A tryptophan in a loop was the landmark of the site, with a patch of leucines and a tyrosine-bearing strand completing much of the surface. The target was a gammaproteobacterial member of the formamidopyrimidine-DNA glycosylase N-terminal domain superfamily, and the binder was a 118-residue nanobody. Every structure and binding outcome described here was computed rather than measured.

Target sequence: MPELPEVETTRRGVEPHVKDQRVKRLLVREGRLRWPIPPDLPGLLQGQRIERVERRAKYLLFHTAAGALLVHLGMSGSLRLVPPSQQPARHDHFDIELAGGNVLRYNDPRRFGCCLWVAHGESHALLENLGP

Starting nanobody: QVQLQESGGGLVQAGGSLRLSCAASAAISRFYAMGWYRQAPGKERAAAAAATSGGTTYAADSVKGRFTISRDNAKNTVYLQMNSLKPEDTAVYYCAALRISDDAEYYWGQGTQVTVSS

Numbering runs sequentially along each chain, without an antibody scheme. At the outset, binder A33, Y37, A50, L98 and Y106 surrounded the tryptophan, target W35. Binder Y32 and I100 met the leucines, while CDR3 formed hydrogen bonds with target Y59. Each candidate was made from, and compared with, the best design so far, called the incumbent.

## Candidate 1: D103E

The predicted affinity conferred by D103E, in CDR3, roughly equalled that of the incumbent, which stayed in place. Glutamate kept aspartate's salt bridge to target K58 and hydrogen bond to target H72. Its extra methylene added packing against the lysine without evident benefit.

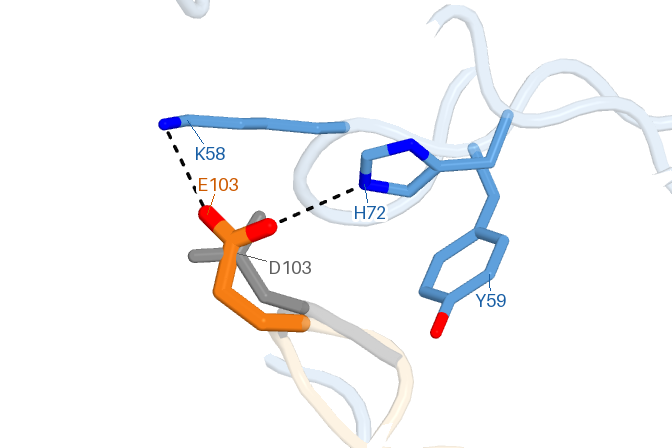
D103E beside target K58, Y59 and H72, with the old side chain gray, the new one orange and target residues blue. Throughout, dashed lines are the polar contacts of just the one model drawn; the description keeps to bonds found in a majority of the models.

## Candidate 2: A104P

A104P, in CDR3, rendered the binder more potent in predicted binding and was carried forward. Alanine had made a backbone hydrogen bond to target Y59, whereas proline rested against target Y59 and H72. The ring's packing, perhaps with a stiffer loop, apparently outweighed losing that bond and contacts elsewhere with target W35 and L127.

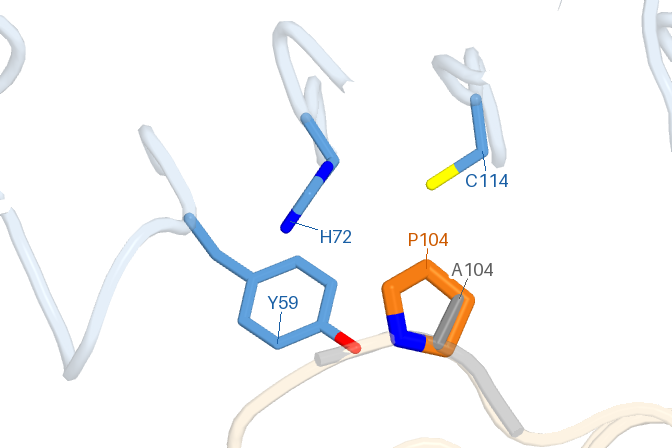
A104P with target Y59, H72 and C114.

## Candidate 3: I100Y

I100Y, in CDR3, amounted to a large predicted setback and was discarded. Isoleucine had fitted among target Y59, L70, L116 and L130. Tyrosine left the last of these and reached target V118, L126 and L127, but binder Y32 lost its packing against target W117, as did binder L98 against target L116. The bulky ring probably displaced its neighbours.

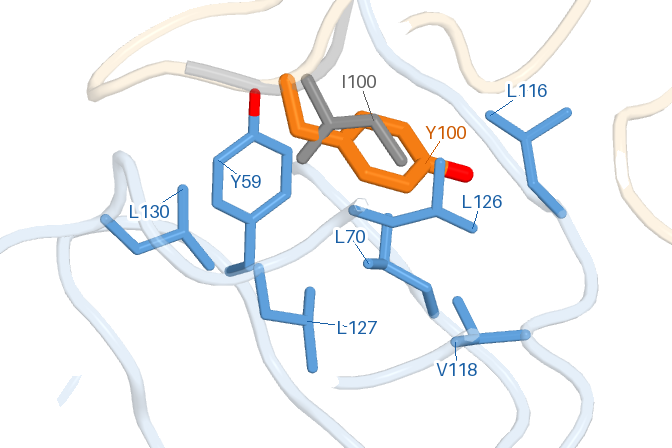
I100Y among target Y59, L70, L116, V118, L126, L127 and L130.

## Candidate 4: S53G

With S53G, in CDR2, modelled affinity about matched the incumbent's, and serine was retained. It had only grazed target E122 and L126, and glycine still brushed the glutamate, so there was apparently little to lose. Binder Y32 slipped off target W117 without a clear cost.

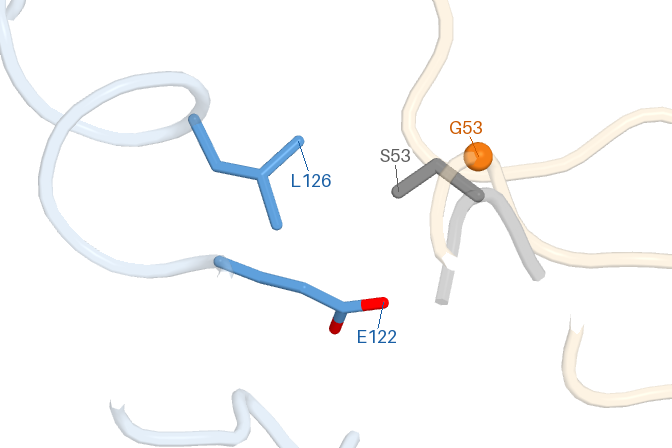
S53G near target E122 and L126.

## Candidate 5: I100W and Y106F

The CDR3 mutations I100W and Y106F rendered the binder far less potent in the prediction, and neither was kept. Phenylalanine preserved tyrosine's contacts with target R34 and W35. Tryptophan, however, exchanged target Y59, L116 and L130 for V118 and L126, and binder Y32 and L98 again lost packing. Bulk at position 100 was the likelier cause, although the pair was not separated.

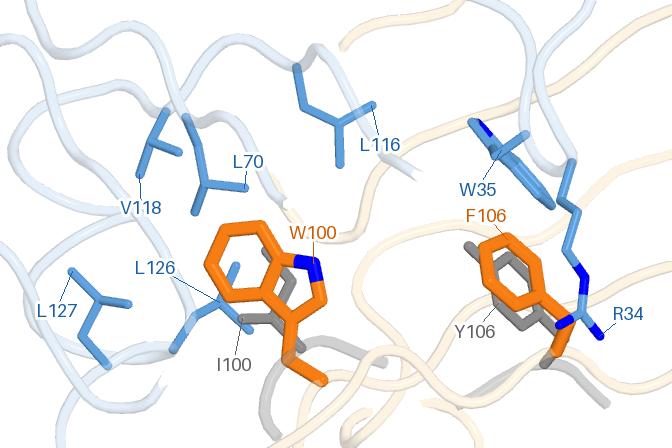
I100W and Y106F with target R34, W35, L70, V118 and L126.

## Candidate 6: T56L and Y58R

The computed verdict on T56L with Y58R, both in CDR2, was a setback, so the incumbent stood. Threonine had skimmed target D40, while leucine found no stable partner. Arginine formed a salt bridge with target D40 and still met P39, but gave up tyrosine's hydrogen bond to target W35 and its contact with P38. An exposed charge pair may have been poor compensation for an aromatic ring lying against prolines.

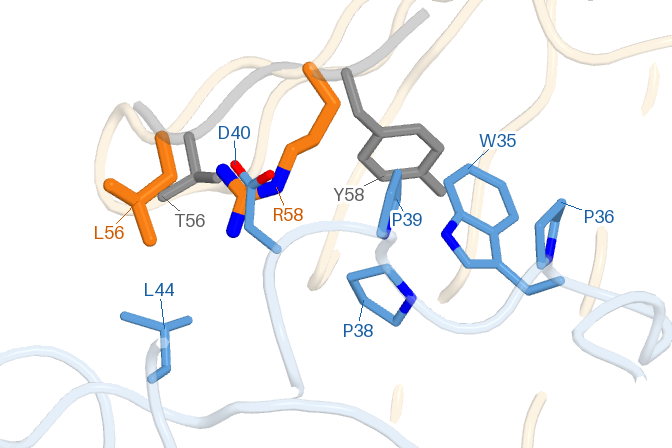
T56L and Y58R near target W35, P36, P38, P39 and D40.

## Candidate 7: A33G and T56S

The predicted affinity conferred by A33G in CDR1 and T56S in CDR2 exceeded the incumbent's, and both were adopted. Glycine largely withdrew from target W35, against which binder A50 settled once more. Serine turned a marginal contact with target D40 into a hydrogen bond. Binder S53 also bonded to target E122, and binder I100 regained target L127. Smaller side chains may have allowed closer seating, but neither mutation could be credited alone.

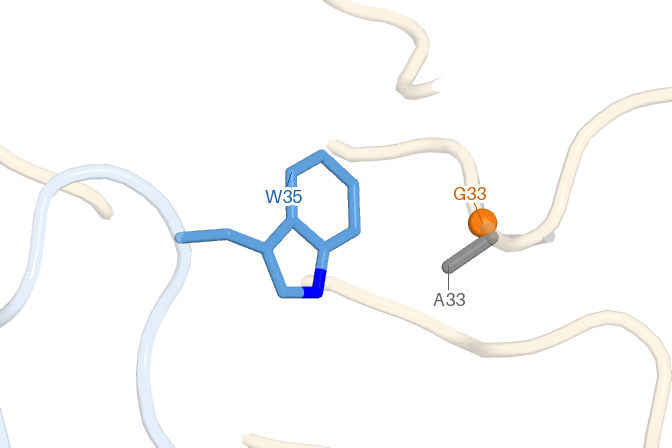
A33G beside target W35.

## Candidate 8: Y32D and G35A

Y32D and G35A, in CDR1, left the binder much less potent in modelled binding and were dropped. Binder Y32 had lain against target L116, W117 and L126 and hydrogen-bonded to the W117 backbone. Aspartate kept only a faint touch on target L126. Alanine gained contact with target W35, though binder A50 lost it. Replacing a ring with a charge on a hydrophobic surface probably did most of the harm.

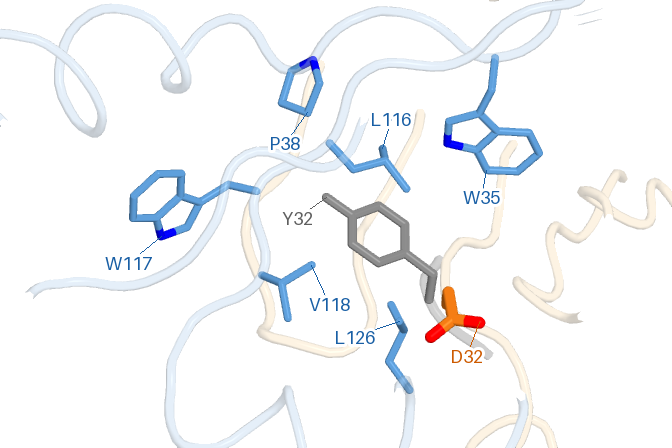
Y32D with target L116, W117, V118 and L126.

## Candidate 9: I100Y

I100Y, now made in the incumbent carrying G33 and S56, was a predicted setback and was not retained. Tyrosine traded target L130 for L126. This time its neighbours kept their contacts, which suggested that the ring itself suited the patch less well than an aliphatic side chain.

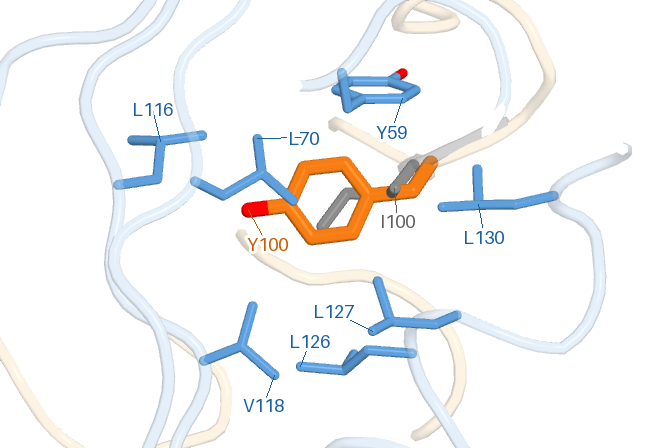
I100Y with target Y59, L70, L116, L126, L127 and L130.

## Candidate 10: S29E, S53A and D103E

S29E, S53A and D103E, one in each CDR, gave an expected affinity level with the incumbent's, and none was carried forward. Binder position 29 remained at the fringe of target L126, alanine forfeited serine's hydrogen bond to target E122, and E103 preserved the links to target K58 and H72. Unless opposing effects cancelled, the serine's bond was worth little.

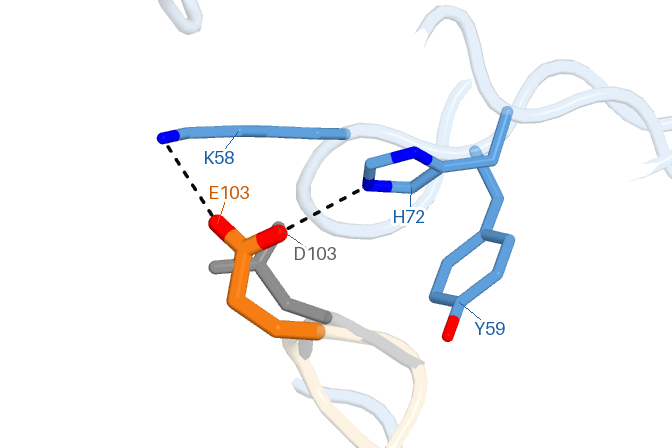
D103E with target K58, Y59 and H72.

## Candidate 11: G33S and Y58L

G33S in CDR1 and Y58L in CDR2 made the binder less potent by prediction, leaving the incumbent unchanged. Serine pressed on target W35 where glycine had hardly reached, while binder A50 lost that tryptophan and binder S53 lost its bond to target E122. Leucine, like tyrosine, met target P36 and P39. Either crowding at position 33 or loss of the flat ring could have been responsible.

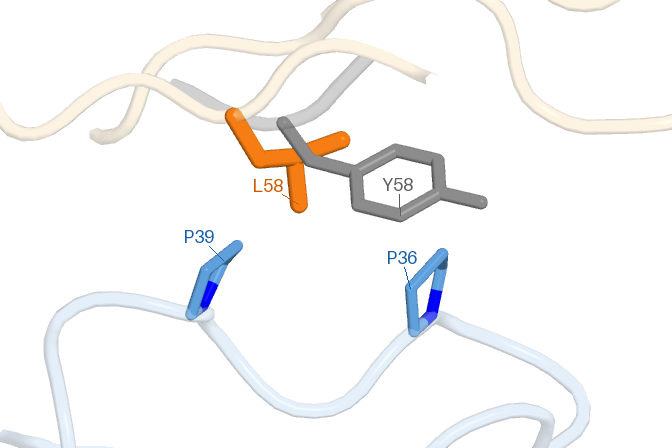
Y58L beside target P36 and P39.

## Candidate 12: F31Y and L98F

The computed result for F31Y in CDR1 with L98F in CDR3 was a severe setback, and both were rejected. Binder F31 had been peripheral to target L126, whereas binder L98 had bridged target W35 and L116. The candidate could not be placed reliably on the target, so its contacts offered no explanation.

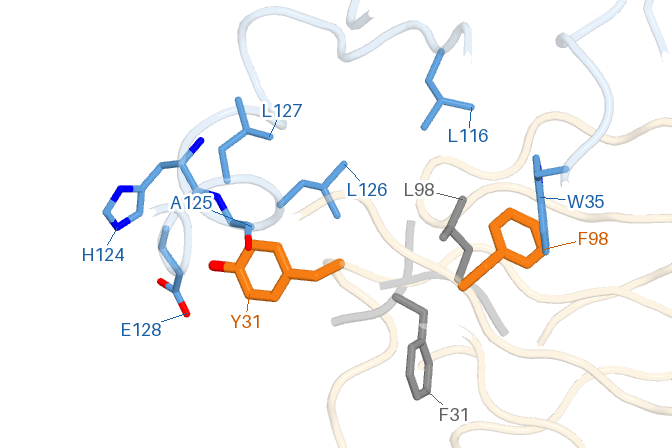
F31Y and L98F, laid onto the incumbent's pose, near target W35, L116 and L126.

## Candidate 13: A50I

The modelled affinity conferred by A50I, in CDR2, was about that of the incumbent, so alanine stayed. Isoleucine maintained contact with target W35 and extended to P36. There seemed to be room for a larger hydrophobic group, but no reward for filling it.

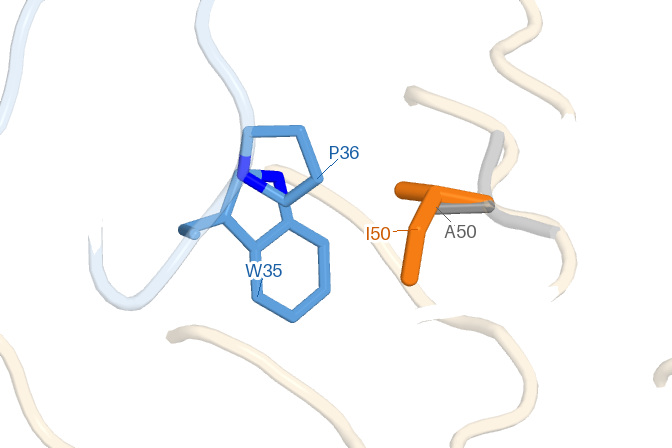
A50I with target W35 and P36.

## Candidate 14: G33L and P104V

G33L in CDR1 and P104V in CDR3 sharply lowered predicted binding potency and were set aside. Valine retained proline's contacts with target Y59 and H72 and restored the backbone bond to Y59. Leucine, unlike glycine, leaned on target W35 and L116, while CDR2 lost its hydrogen bonds to target E122 and D40. Bulk at position 33 may have levered that loop away, although losing proline's rigidity could also have mattered.

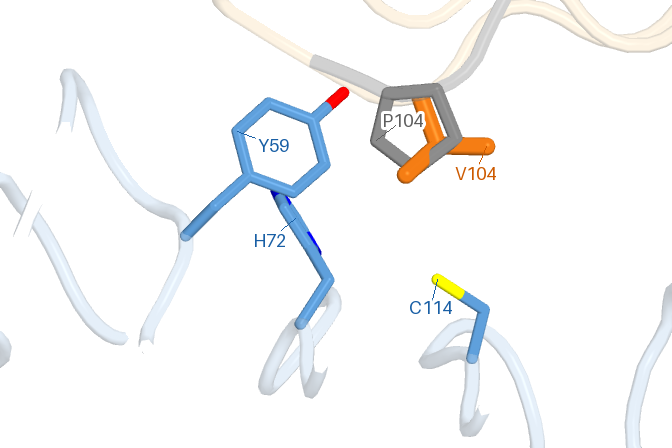
P104V with target Y59, H72 and C114.

## Candidate 15: Y58F and R99D

Y58F in CDR2 with R99D in CDR3 amounted to a large predicted setback, and the incumbent remained. Phenylalanine still covered target P36 and P39. Arginine had lightly touched target N129, while aspartate held no lasting contact. CDR3 gained backbone bonds to target Y59, but CDR2 lost its bonds to target E122 and D40. The binder seemed to have shifted, for reasons the local contacts did not reveal.

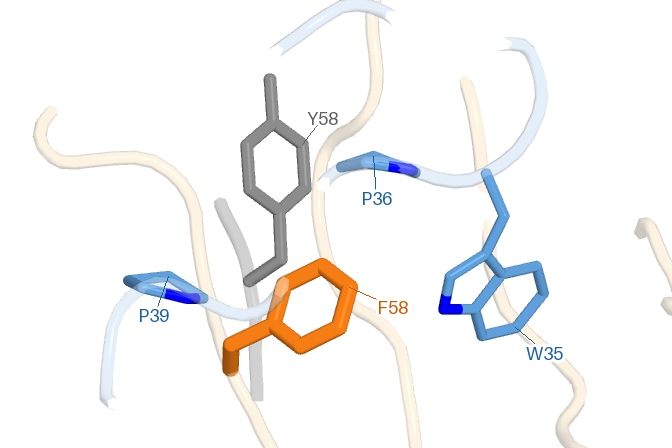
Y58F near target W35, P36 and P39.

## Candidate 16: S101F

S101F, in CDR3, conferred much the same computed affinity as the incumbent and was not adopted. Serine's backbone bond to target Y59 gave way to packing against target N129 and L130, while binder I100 lost target L70, L127 and L130. Gains and losses apparently balanced.

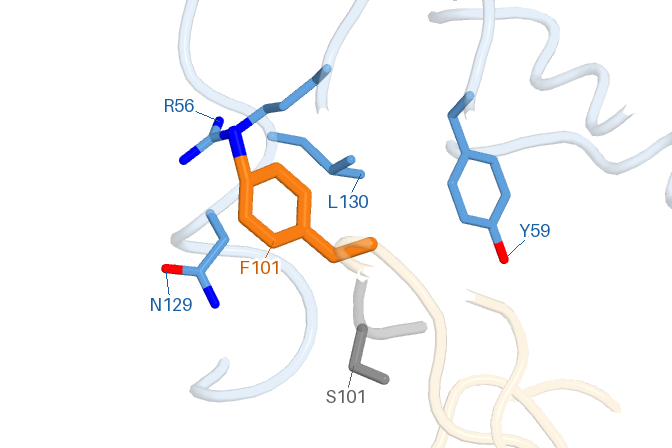
S101F with target R56, Y59, N129 and L130.

## Candidate 17: S53N, I100L and D102Y

S53N in CDR2, with I100L and D102Y in CDR3, rendered the binder more potent in predicted binding, and all were kept. Asparagine lost serine's bond to target E122, and leucine sat more loosely on the hydrophobic patch than isoleucine had. Tyrosine gave up aspartate's bond to the target G131 backbone but lay against target K58 as well as A57. Binder P104 gained target C114, and binder Y106 bonded to the backbone of target W35. CDR3 may have settled more favorably overall, though no single mutation's share was isolated.

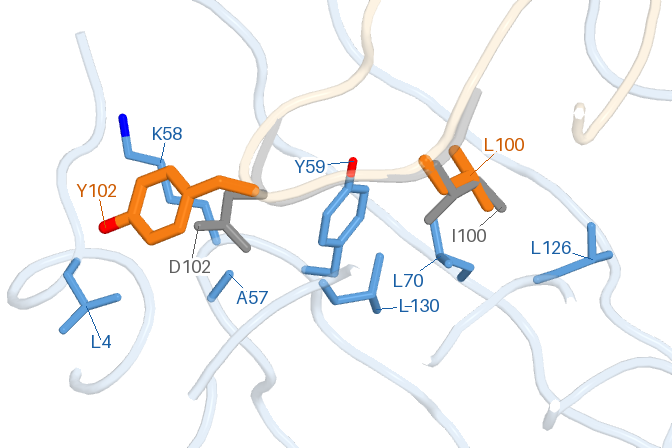
I100L and D102Y with target A57, K58, Y59, L70, L126 and L130.

## The resulting design

Candidate 17 was the best overall, carrying A33G, S53N, T56S, I100L, D102Y and A104P. It was predicted to bind far better than the starting nanobody, with a confidently modelled interface.

Final sequence: QVQLQESGGGLVQAGGSLRLSCAASAAISRFYGMGWYRQAPGKERAAAAAATNGGSTYAADSVKGRFTISRDNAKNTVYLQMNSLKPEDTAVYYCAALRLSYDPEYYWGQGTQVTVSS

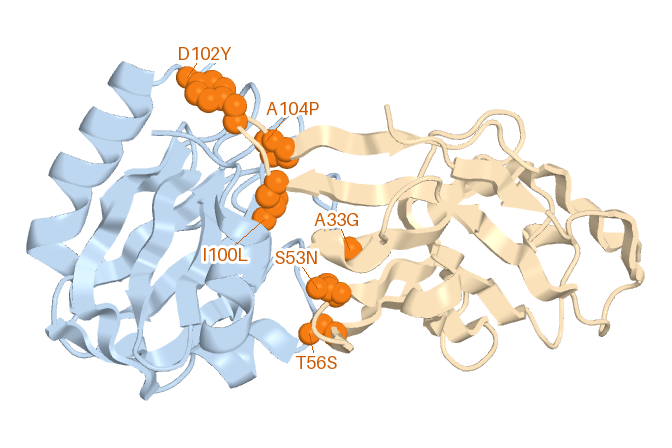
The final complex, with the target pale blue, the binder pale orange and side chains differing from the start as orange spheres.

The predictions favored a binder that enclosed target W35 without crowding it, using A50, L98 and Y106, with glycine at position 33. They also favored tyrosines at binder positions 32 and 58, the first against target L116, W117 and L126 and the second against target P36 and P39. In CDR3, proline at 104 was the only gain shown in isolation. Either acidic residue at 103 served target K58 and H72, and the best design paired an aliphatic residue at 100 with tyrosine at 102. Hydrogen bonds from binder S56 to target D40 and from the binder G54 backbone to target E122 completed the interface, while binder positions 50, 53 and 101 tolerated change.

The clearest thing to avoid was an aromatic ring at position 100. On the weaker evidence of paired mutations, the predictions also disfavored charge at 32, bulk at 33 or 98, an acid at 99, and replacement of Y58.